# Antibody Fv design against a DUF1292 domain-containing protein

This site on a DUF1292 domain-containing protein sets an acidic helix beside strands with exposed aromatic and polar side chains. A binder has to cover both surfaces while compensating charged groups for the water they lose.

Target sequence: MTVSIMDAAMTYTKEDGYVGKVQFSVEGHAHEYEITLHSKRGTDWGYGLFFLNESGKEEQLEQVEDELEENDELFDQLVQAAKDKLAP

Starting Fv: VH: EVQLVESGGGLVQPGGSLRLSCAASGFRLSRYNMNWVRQAPGKGLEWVGEITIKKLGGTTHYAESVKGRFTISRDDSKNSLYLQMNSLKTEDTAVYYCARAKPFYDRDTYYYIQVDPWGQGTTVTVSS VL: DIVMTQTPLSLSVTPGQPASISCKSSQSLLSVIRYNLLNWVLQKPGQSPQRLIYEASRRSSGVPDRFSGSGSGTDFTLKISRVEAEDVGVYYCMQTLSPFTFGQGTKLEIK

The predicted pose of the binder on its target:
Amino acid sequence: MTVSIMDAAMTYTKEDGYVGKVQFSVEGHAHEYEITLHSKRGTDWGYGLFFLNESGKEEQLEQVEDELEENDELFDQLVQAAKDKLAP
Amino acid sequence: EVQLVESGGGLVQPGGSLRLSCAASGFRLSRYNMNWVRQAPGKGLEWVGEITIKKLGGTTHYAESVKGRFTISRDDSKNSLYLQMNSLKTEDTAVYYCARAKPFYDRDTYYYIQVDPWGQGTTVTVSS
Amino acid sequence: DIVMTQTPLSLSVTPGQPASISCKSSQSLLSVIRYNLLNWVLQKPGQSPQRLIYEASRRSSGVPDRFSGSGSGTDFTLKISRVEAEDVGVYYCMQTLSPFTFGQGTKLEIK
């Protein structure tokens, strides 16, 4: 699965921890995605995956979710894209 | 197209039982927490309960007004959600909706950013 | 339980005029991921509820841009810049931080 990062952001506060968002496209998919990421300490990540715009192909969203759960390298790529935007 | 269709409503006497079904199409039920919401005639919306996905333990939670009387179950292989209603009371008279909720997963907890679609509803009337 | 309070409970509006609905929650709906877990749901006469706004301000697909949601934390507003006849129905705010709770509903009518 080939992804292209369109935009990424991350913030940190002691109270909330790390909060990241990555907007990306997937080669061959009809619509773009947004993943929201959260980690209190930066080691264990919660996530939610959504269409960037609401209308999309549900089966393609499900393929991305399957890949994120099975492919640690892809998930880590998205986390790192957000981390790279973290302000000092 | 993502769709939910409820069925199984009808007329039942107080103390009776009824089983509602919610058939999902256009998506995998196994990826979503599912909720039941009801609306008494002329009244607002009231949450009835939820069932989580297997990843979150497949647990159920209920409003106090129905706890002990209603049971939510799911069959992901049939893409279907169920509500077993026992010991029915006249105040259970309502249109019953199922609603799909996509969890945000955070450690051992979750909450919902998006809740859609809603089904068309099925009517339950509890009357003598 | 998070209590949701809507005002007004009823609106009668001349077509083309604006409308505004307030929703207040008994506790903050701002999640740690900085989304406000507030939805606006419209139930048109004789229909099931349908999602209008999610994340306090994002329109669902197909919702006209005359609808806008705003607010954060505990105070939220739905605005309709120019009410049309098709906008009649009952509007509910709904929180999704915990087991769902709803405002009492605001009935919008054309006068």

All structures and binding outcomes here are predictions, with no measured affinities behind them. Numbering is sequential along each chain. Binder residues are marked heavy or light, and unmarked residues belong to the target. Each step mutates the baseline, the best design so far.

## 1. Heavy F104H+D106H+R107Y, light V32E

Heavy Phe104 lies across Thr36, His38 and Gly46 to Gly48. Heavy Asp106 and light Val32 contact His38, while heavy Arg107 has no steady partner. The variant comes out behind in the prediction. Heavy His104 and heavy Tyr107 gain hydrogen bonds, but neither new histidine contacts His38. Polar contacts may compensate poorly for the lost phenyl ring, although no mutation is isolated.

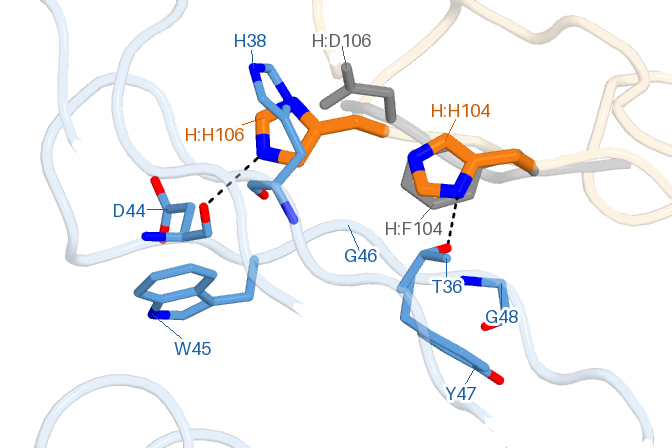
Heavy F104H+D106H near Thr36, His38 and Asp44 to Gly48, with old side chains gray, new ones orange and target residues blue. Dashes in these pictures mark polar contacts in a single prediction; only those that persist from model to model count as bonds in the text.

## 2. Heavy R31Y

Heavy Arg31, in CDR-H1, forms salt bridges with Glu65, Asp66 and Glu69 on the helix. Tyrosine is favored by the calculation and enters the baseline. It rests against Glu62, Glu65 and Asp66 and hydrogen-bonds to Asp66. In this background, broad contact with a hydroxyl anchor may be worth more than salt bridges that compete with water.

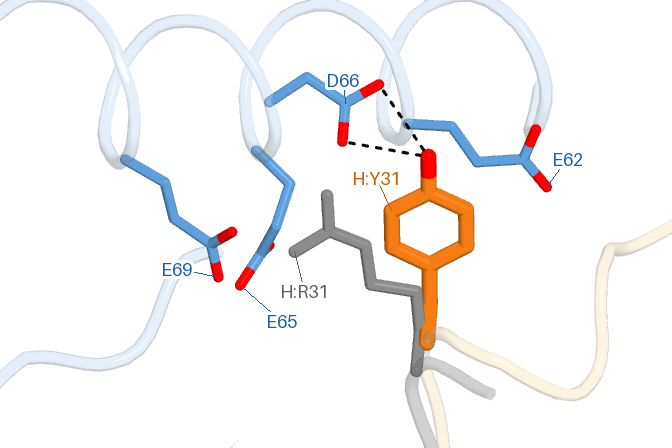
Heavy R31Y beside Glu62, Glu65, Asp66 and Glu69.

## 3. Light R59I

Light Arg59, in CDR-L2, only grazes Glu54. The prediction is essentially unchanged, and arginine stays. Isoleucine is equally peripheral, suggesting that this position contributes little.

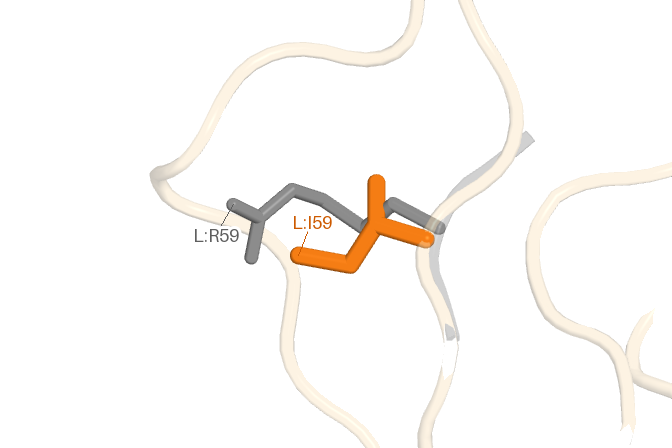
Light R59I, with no target residue close enough to draw.

## 4. Heavy Y31R+K55A+I113Y, light V32S

Heavy Tyr31 lies along the helix, heavy Lys55 bonds to Tyr47 and Glu69, heavy Ile113 touches Phe50, and light Val32 touches His38. The calculation strongly disfavors this set. Heavy Arg31 regains salt bridges and heavy Tyr113 still meets Phe50, but heavy Ala55 reaches nothing and light Ser32 leaves His38. Those losses probably add to the cost of reversing step 2.

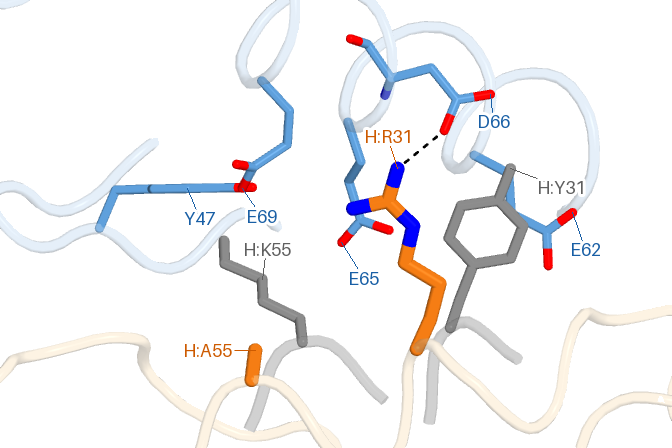
Heavy Y31R+K55A with Tyr47, Glu62, Glu65, Asp66 and Glu69.

## 5. Heavy Y32F+Y105H, light V32I

Heavy Tyr32 hydrogen-bonds to Glu58, heavy Tyr105 contacts Tyr47 and hydrogen-bonds to Glu65, and light Val32 meets His38. This combination falls behind in the prediction. Heavy His105 preserves the backbone pairing with Tyr47, and light Ile32 adds contact with Asp16. The hydrogen bonds to the glutamates disappear, so the tyrosine hydroxyls may matter.

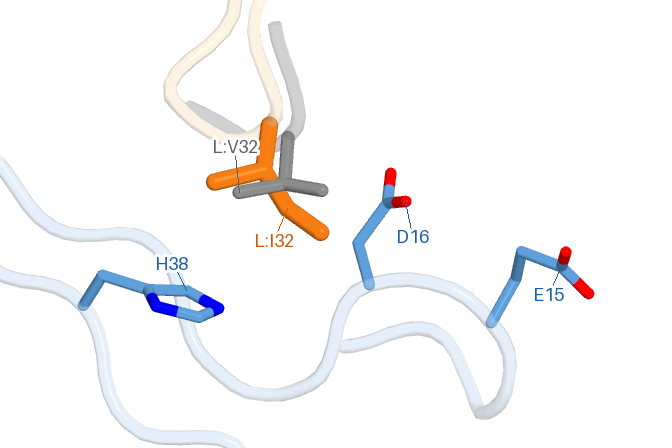
Light V32I near Glu15, Asp16 and His38.

## 6. Heavy I113V

Heavy Ile113, in CDR-H3, sits against Phe50. Valine comes out about level in the prediction and is not adopted. It keeps the contact, so the extra methyl group appears dispensable.

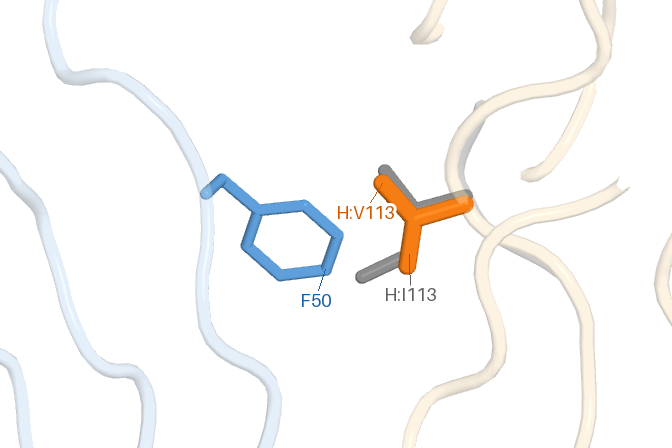
Heavy I113V beside Phe50.

## 7. Heavy F27N+R28N+Y31L+R100K

Heavy Phe27 and heavy Arg100 engage Glu58, heavy Arg28 pairs with Glu62, and heavy Tyr31 bonds to Asp66. The variant lands far behind in the prediction. The pose shifts, heavy Lys100 pairs with Glu62, and both asparagines merely brush the target. Unmutated heavy Val2 and heavy Tyr32 also lose Glu58, suggesting that this cluster collectively positions the Fv on the helix.

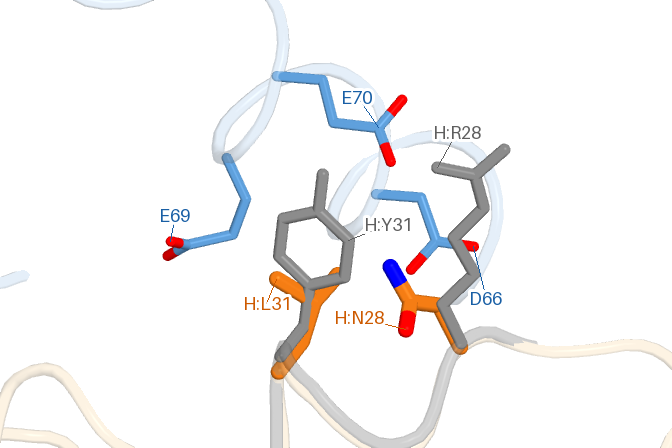
Heavy Y31L+R28N near Asp66, Glu69 and Glu70, with the old binder laid onto the new pose.

## 8. Light I33L+R34K+R58Q+S61N

Light Ile33 spans Val19, Thr36 and His38, and light Arg34 pairs with Asp16. Light Arg58 skims Leu52, while the light Ser61 backbone bonds to Glu54. The set is heavily disfavored by the calculation. The Asp16 and Glu54 bonds survive, but light Leu33 reaches only Thr36, and light Tyr35 loses its hydrogen bond there. Altered branching may fit the strands poorly, though the contacts hardly explain so large a drop.

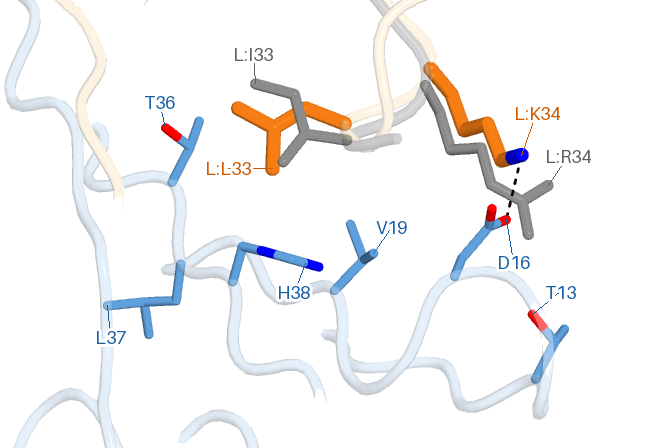
Light I33L+R34K with Asp16, Val19, Thr36 and His38.

## 9. Light R34H

Light Arg34, in CDR-L1, forms a salt bridge with Asp16. The calculation shows no clear preference, so the baseline stands. Histidine hydrogen-bonds to Asp16 and touches Val19, which apparently offsets the lost ion pair.

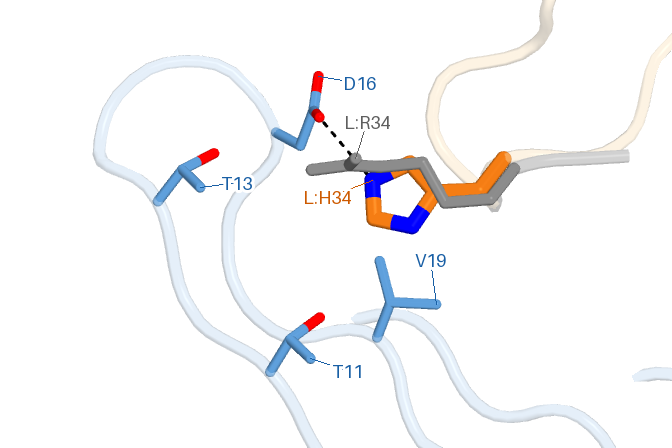
Light R34H among Thr11, Thr13, Asp16 and Val19.

## 10. Heavy D106N, light I33T+S60Y

Heavy Asp106 hydrogen-bonds to His38, light Ile33 covers the adjoining strand surface, and light Ser60 lightly brushes Glu54. In the prediction, the variant comes out behind. Heavy Asn106 keeps the hydrogen bond and light Thr33 keeps its neighbors, but light Arg51 loses its salt bridge to Glu54. That loss, or threonine's smaller nonpolar surface, could be responsible.

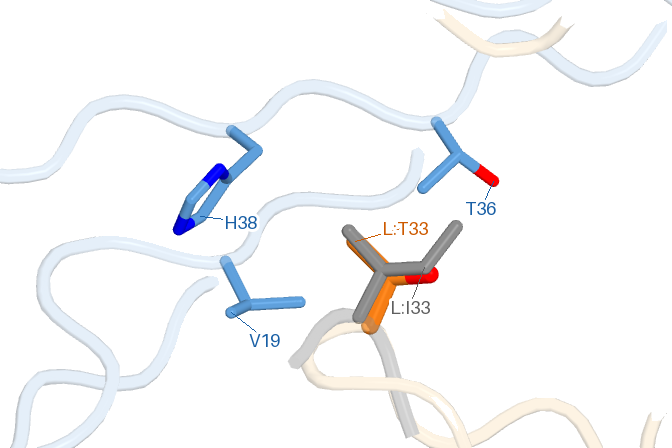
Light I33T against Val19, Thr36 and His38.

## 11. Heavy K102M

Heavy Lys102, in CDR-H3, pairs with Glu65. Methionine is disfavored by the calculation. It contacts Phe50 but cannot form the salt bridge. Because the side chains are similar in size, this single mutation points to the value of the positive charge.

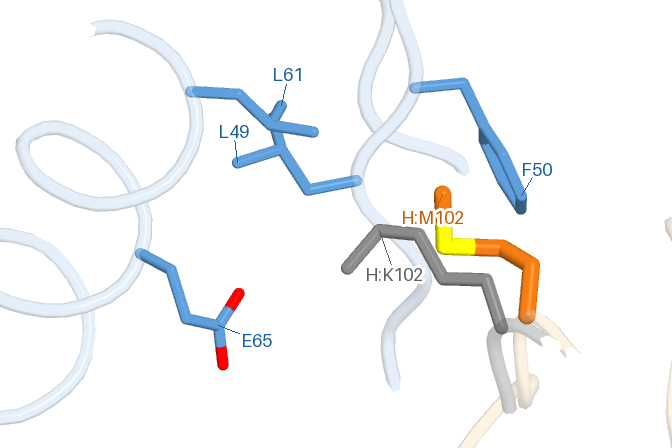
Heavy K102M with Leu49, Phe50, Leu61 and Glu65.

## 12. Heavy Y31R+P103V+T109Y

Heavy Tyr31 contacts the helix, whereas heavy Pro103 and heavy Thr109 have no steady target partners. The result trails the baseline in the prediction. Heavy Arg31 restores its salt bridges and heavy Tyr109 bonds to His38, but heavy Asp106 and light Val32 lose that histidine. Either this exchange or the reversal of step 2 may account for the decline.

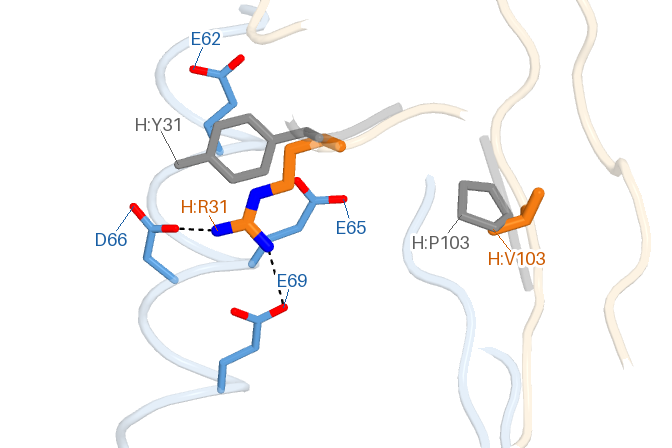
Heavy Y31R+P103V, with Glu62, Glu65, Asp66 and Glu69 drawn.

## 13. Heavy D106N+T109F+I113V+Q114R

Within CDR-H3, heavy Asp106 bonds to His38, heavy Thr109 lacks a target partner, and heavy Ile113 and heavy Gln114 touch Phe50. The combination comes out ahead in the prediction and becomes the baseline. Heavy Phe109 settles against His38 while heavy Asn106 retains the hydrogen bond, and heavy Arg114 adds a bond to the Phe51 backbone. Since heavy I113V was neutral alone, the gain plausibly lies among the other mutations.

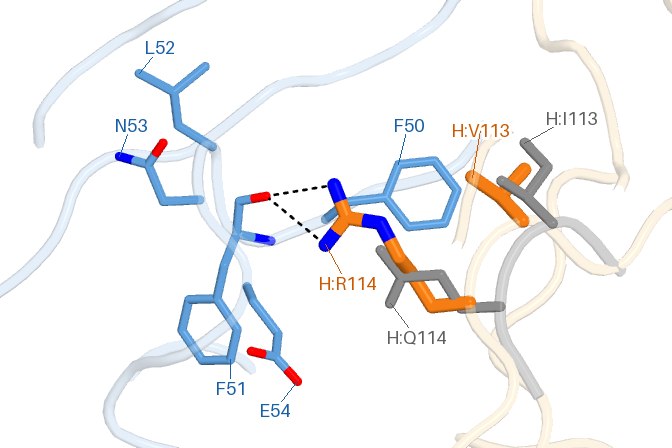
Heavy Q114R+I113V beside Phe50 to Glu54.

## 14. Heavy Y31R+Y112N, light Y35I

Heavy Tyr31 lies on the helix, and heavy Tyr112 makes no lasting target contact. Light Tyr35 touches Lys21 and hydrogen-bonds to Glu34 and Thr36. The calculation favors this set, which is carried forward. Heavy Arg31 again bridges Glu65, Asp66 and Glu69, light Ile35 keeps only Lys21, and heavy Arg114 gains a salt bridge to Glu34. Removing the light-chain tyrosine may open Glu34 to that arginine. Given step 2, the reversion itself cannot be assumed to help.

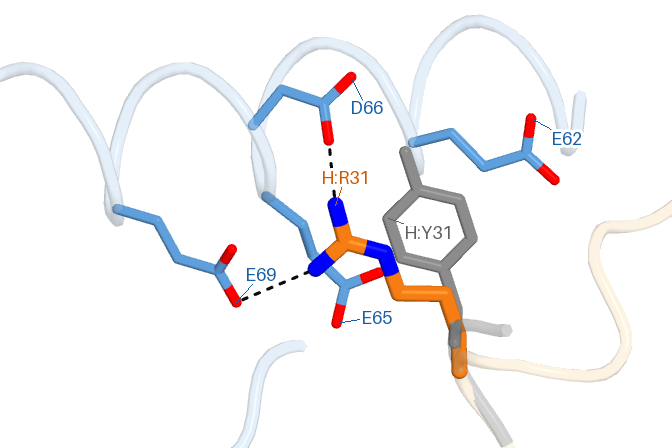
Heavy Y31R facing Glu62, Glu65, Asp66 and Glu69.

## 15. Heavy K55A+A101V+D108N+R114Y

Heavy Lys55 pairs with Glu69, and heavy Arg114 engages Glu34, Glu54, Phe50 and the Phe51 backbone. Heavy Ala101 and heavy Asp108 lack steady target contacts. The variant is disfavored by the calculation. Heavy Tyr114 retains only Phe50, heavy Ala55 loses Glu69, and light Arg51 loses Glu54. Weaker charge pairing is the likely cause.

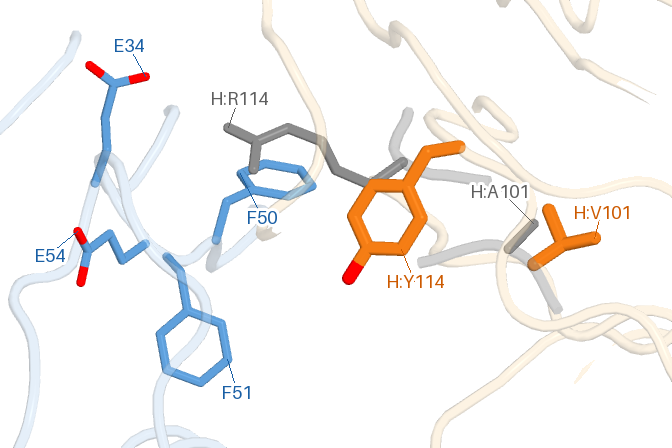
Heavy R114Y+A101V with Glu34, Phe50, Phe51 and Glu54.

## What the predictions favor

The best design comes from step 14 and is far ahead of the start in the prediction, with a confidently modelled interface. It carries heavy D106N+T109F+Y112N+I113V+Q114R and light Y35I.

Final Fv: VH: EVQLVESGGGLVQPGGSLRLSCAASGFRLSRYNMNWVRQAPGKGLEWVGEITIKKLGGTTHYAESVKGRFTISRDDSKNSLYLQMNSLKTEDTAVYYCARAKPFYNRDFYYNVRVDPWGQGTTVTVSS VL: DIVMTQTPLSLSVTPGQPASISCKSSQSLLSVIRINLLNWVLQKPGQSPQRLIYEASRRSSGVPDRFSGSGSGTDFTLKISRVEAEDVGVYYCMQTLSPFTFGQGTKLEIK

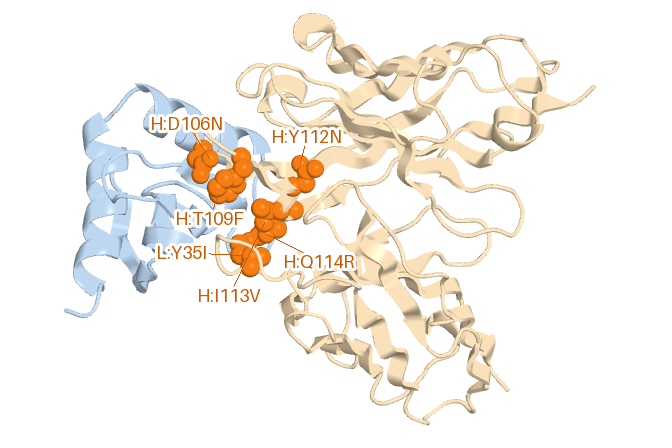
The final complex, with the target pale blue, the binder pale orange and side chains that differ from the start as orange spheres.

Along the acidic helix, the predictions favor cations and hydroxyl donors: heavy Arg100 and heavy Tyr32 at Glu58, heavy Arg28 at Glu62, heavy Lys102 at Glu65, and heavy Lys55 at Glu69. Of these, only heavy Lys102 is tested alone. Heavy position 31 accepts arginine, although tyrosine leads in the only direct comparison.

On the strands, favored designs surround His38 with heavy Phe104, heavy Phe109, light Ile33 and a hydrogen-bonding residue at heavy 106. Phe50 takes valine or isoleucine at heavy 113, while heavy Arg114 combines contact with that ring and pairing with nearby glutamates.

The changes to avoid, mostly inferred from combined mutations, are removing cations or hydroxyls that face the helix, remodelling the cluster around Glu58 and Glu62, and making the nonpolar cover of Thr36 and His38 smaller or more polar.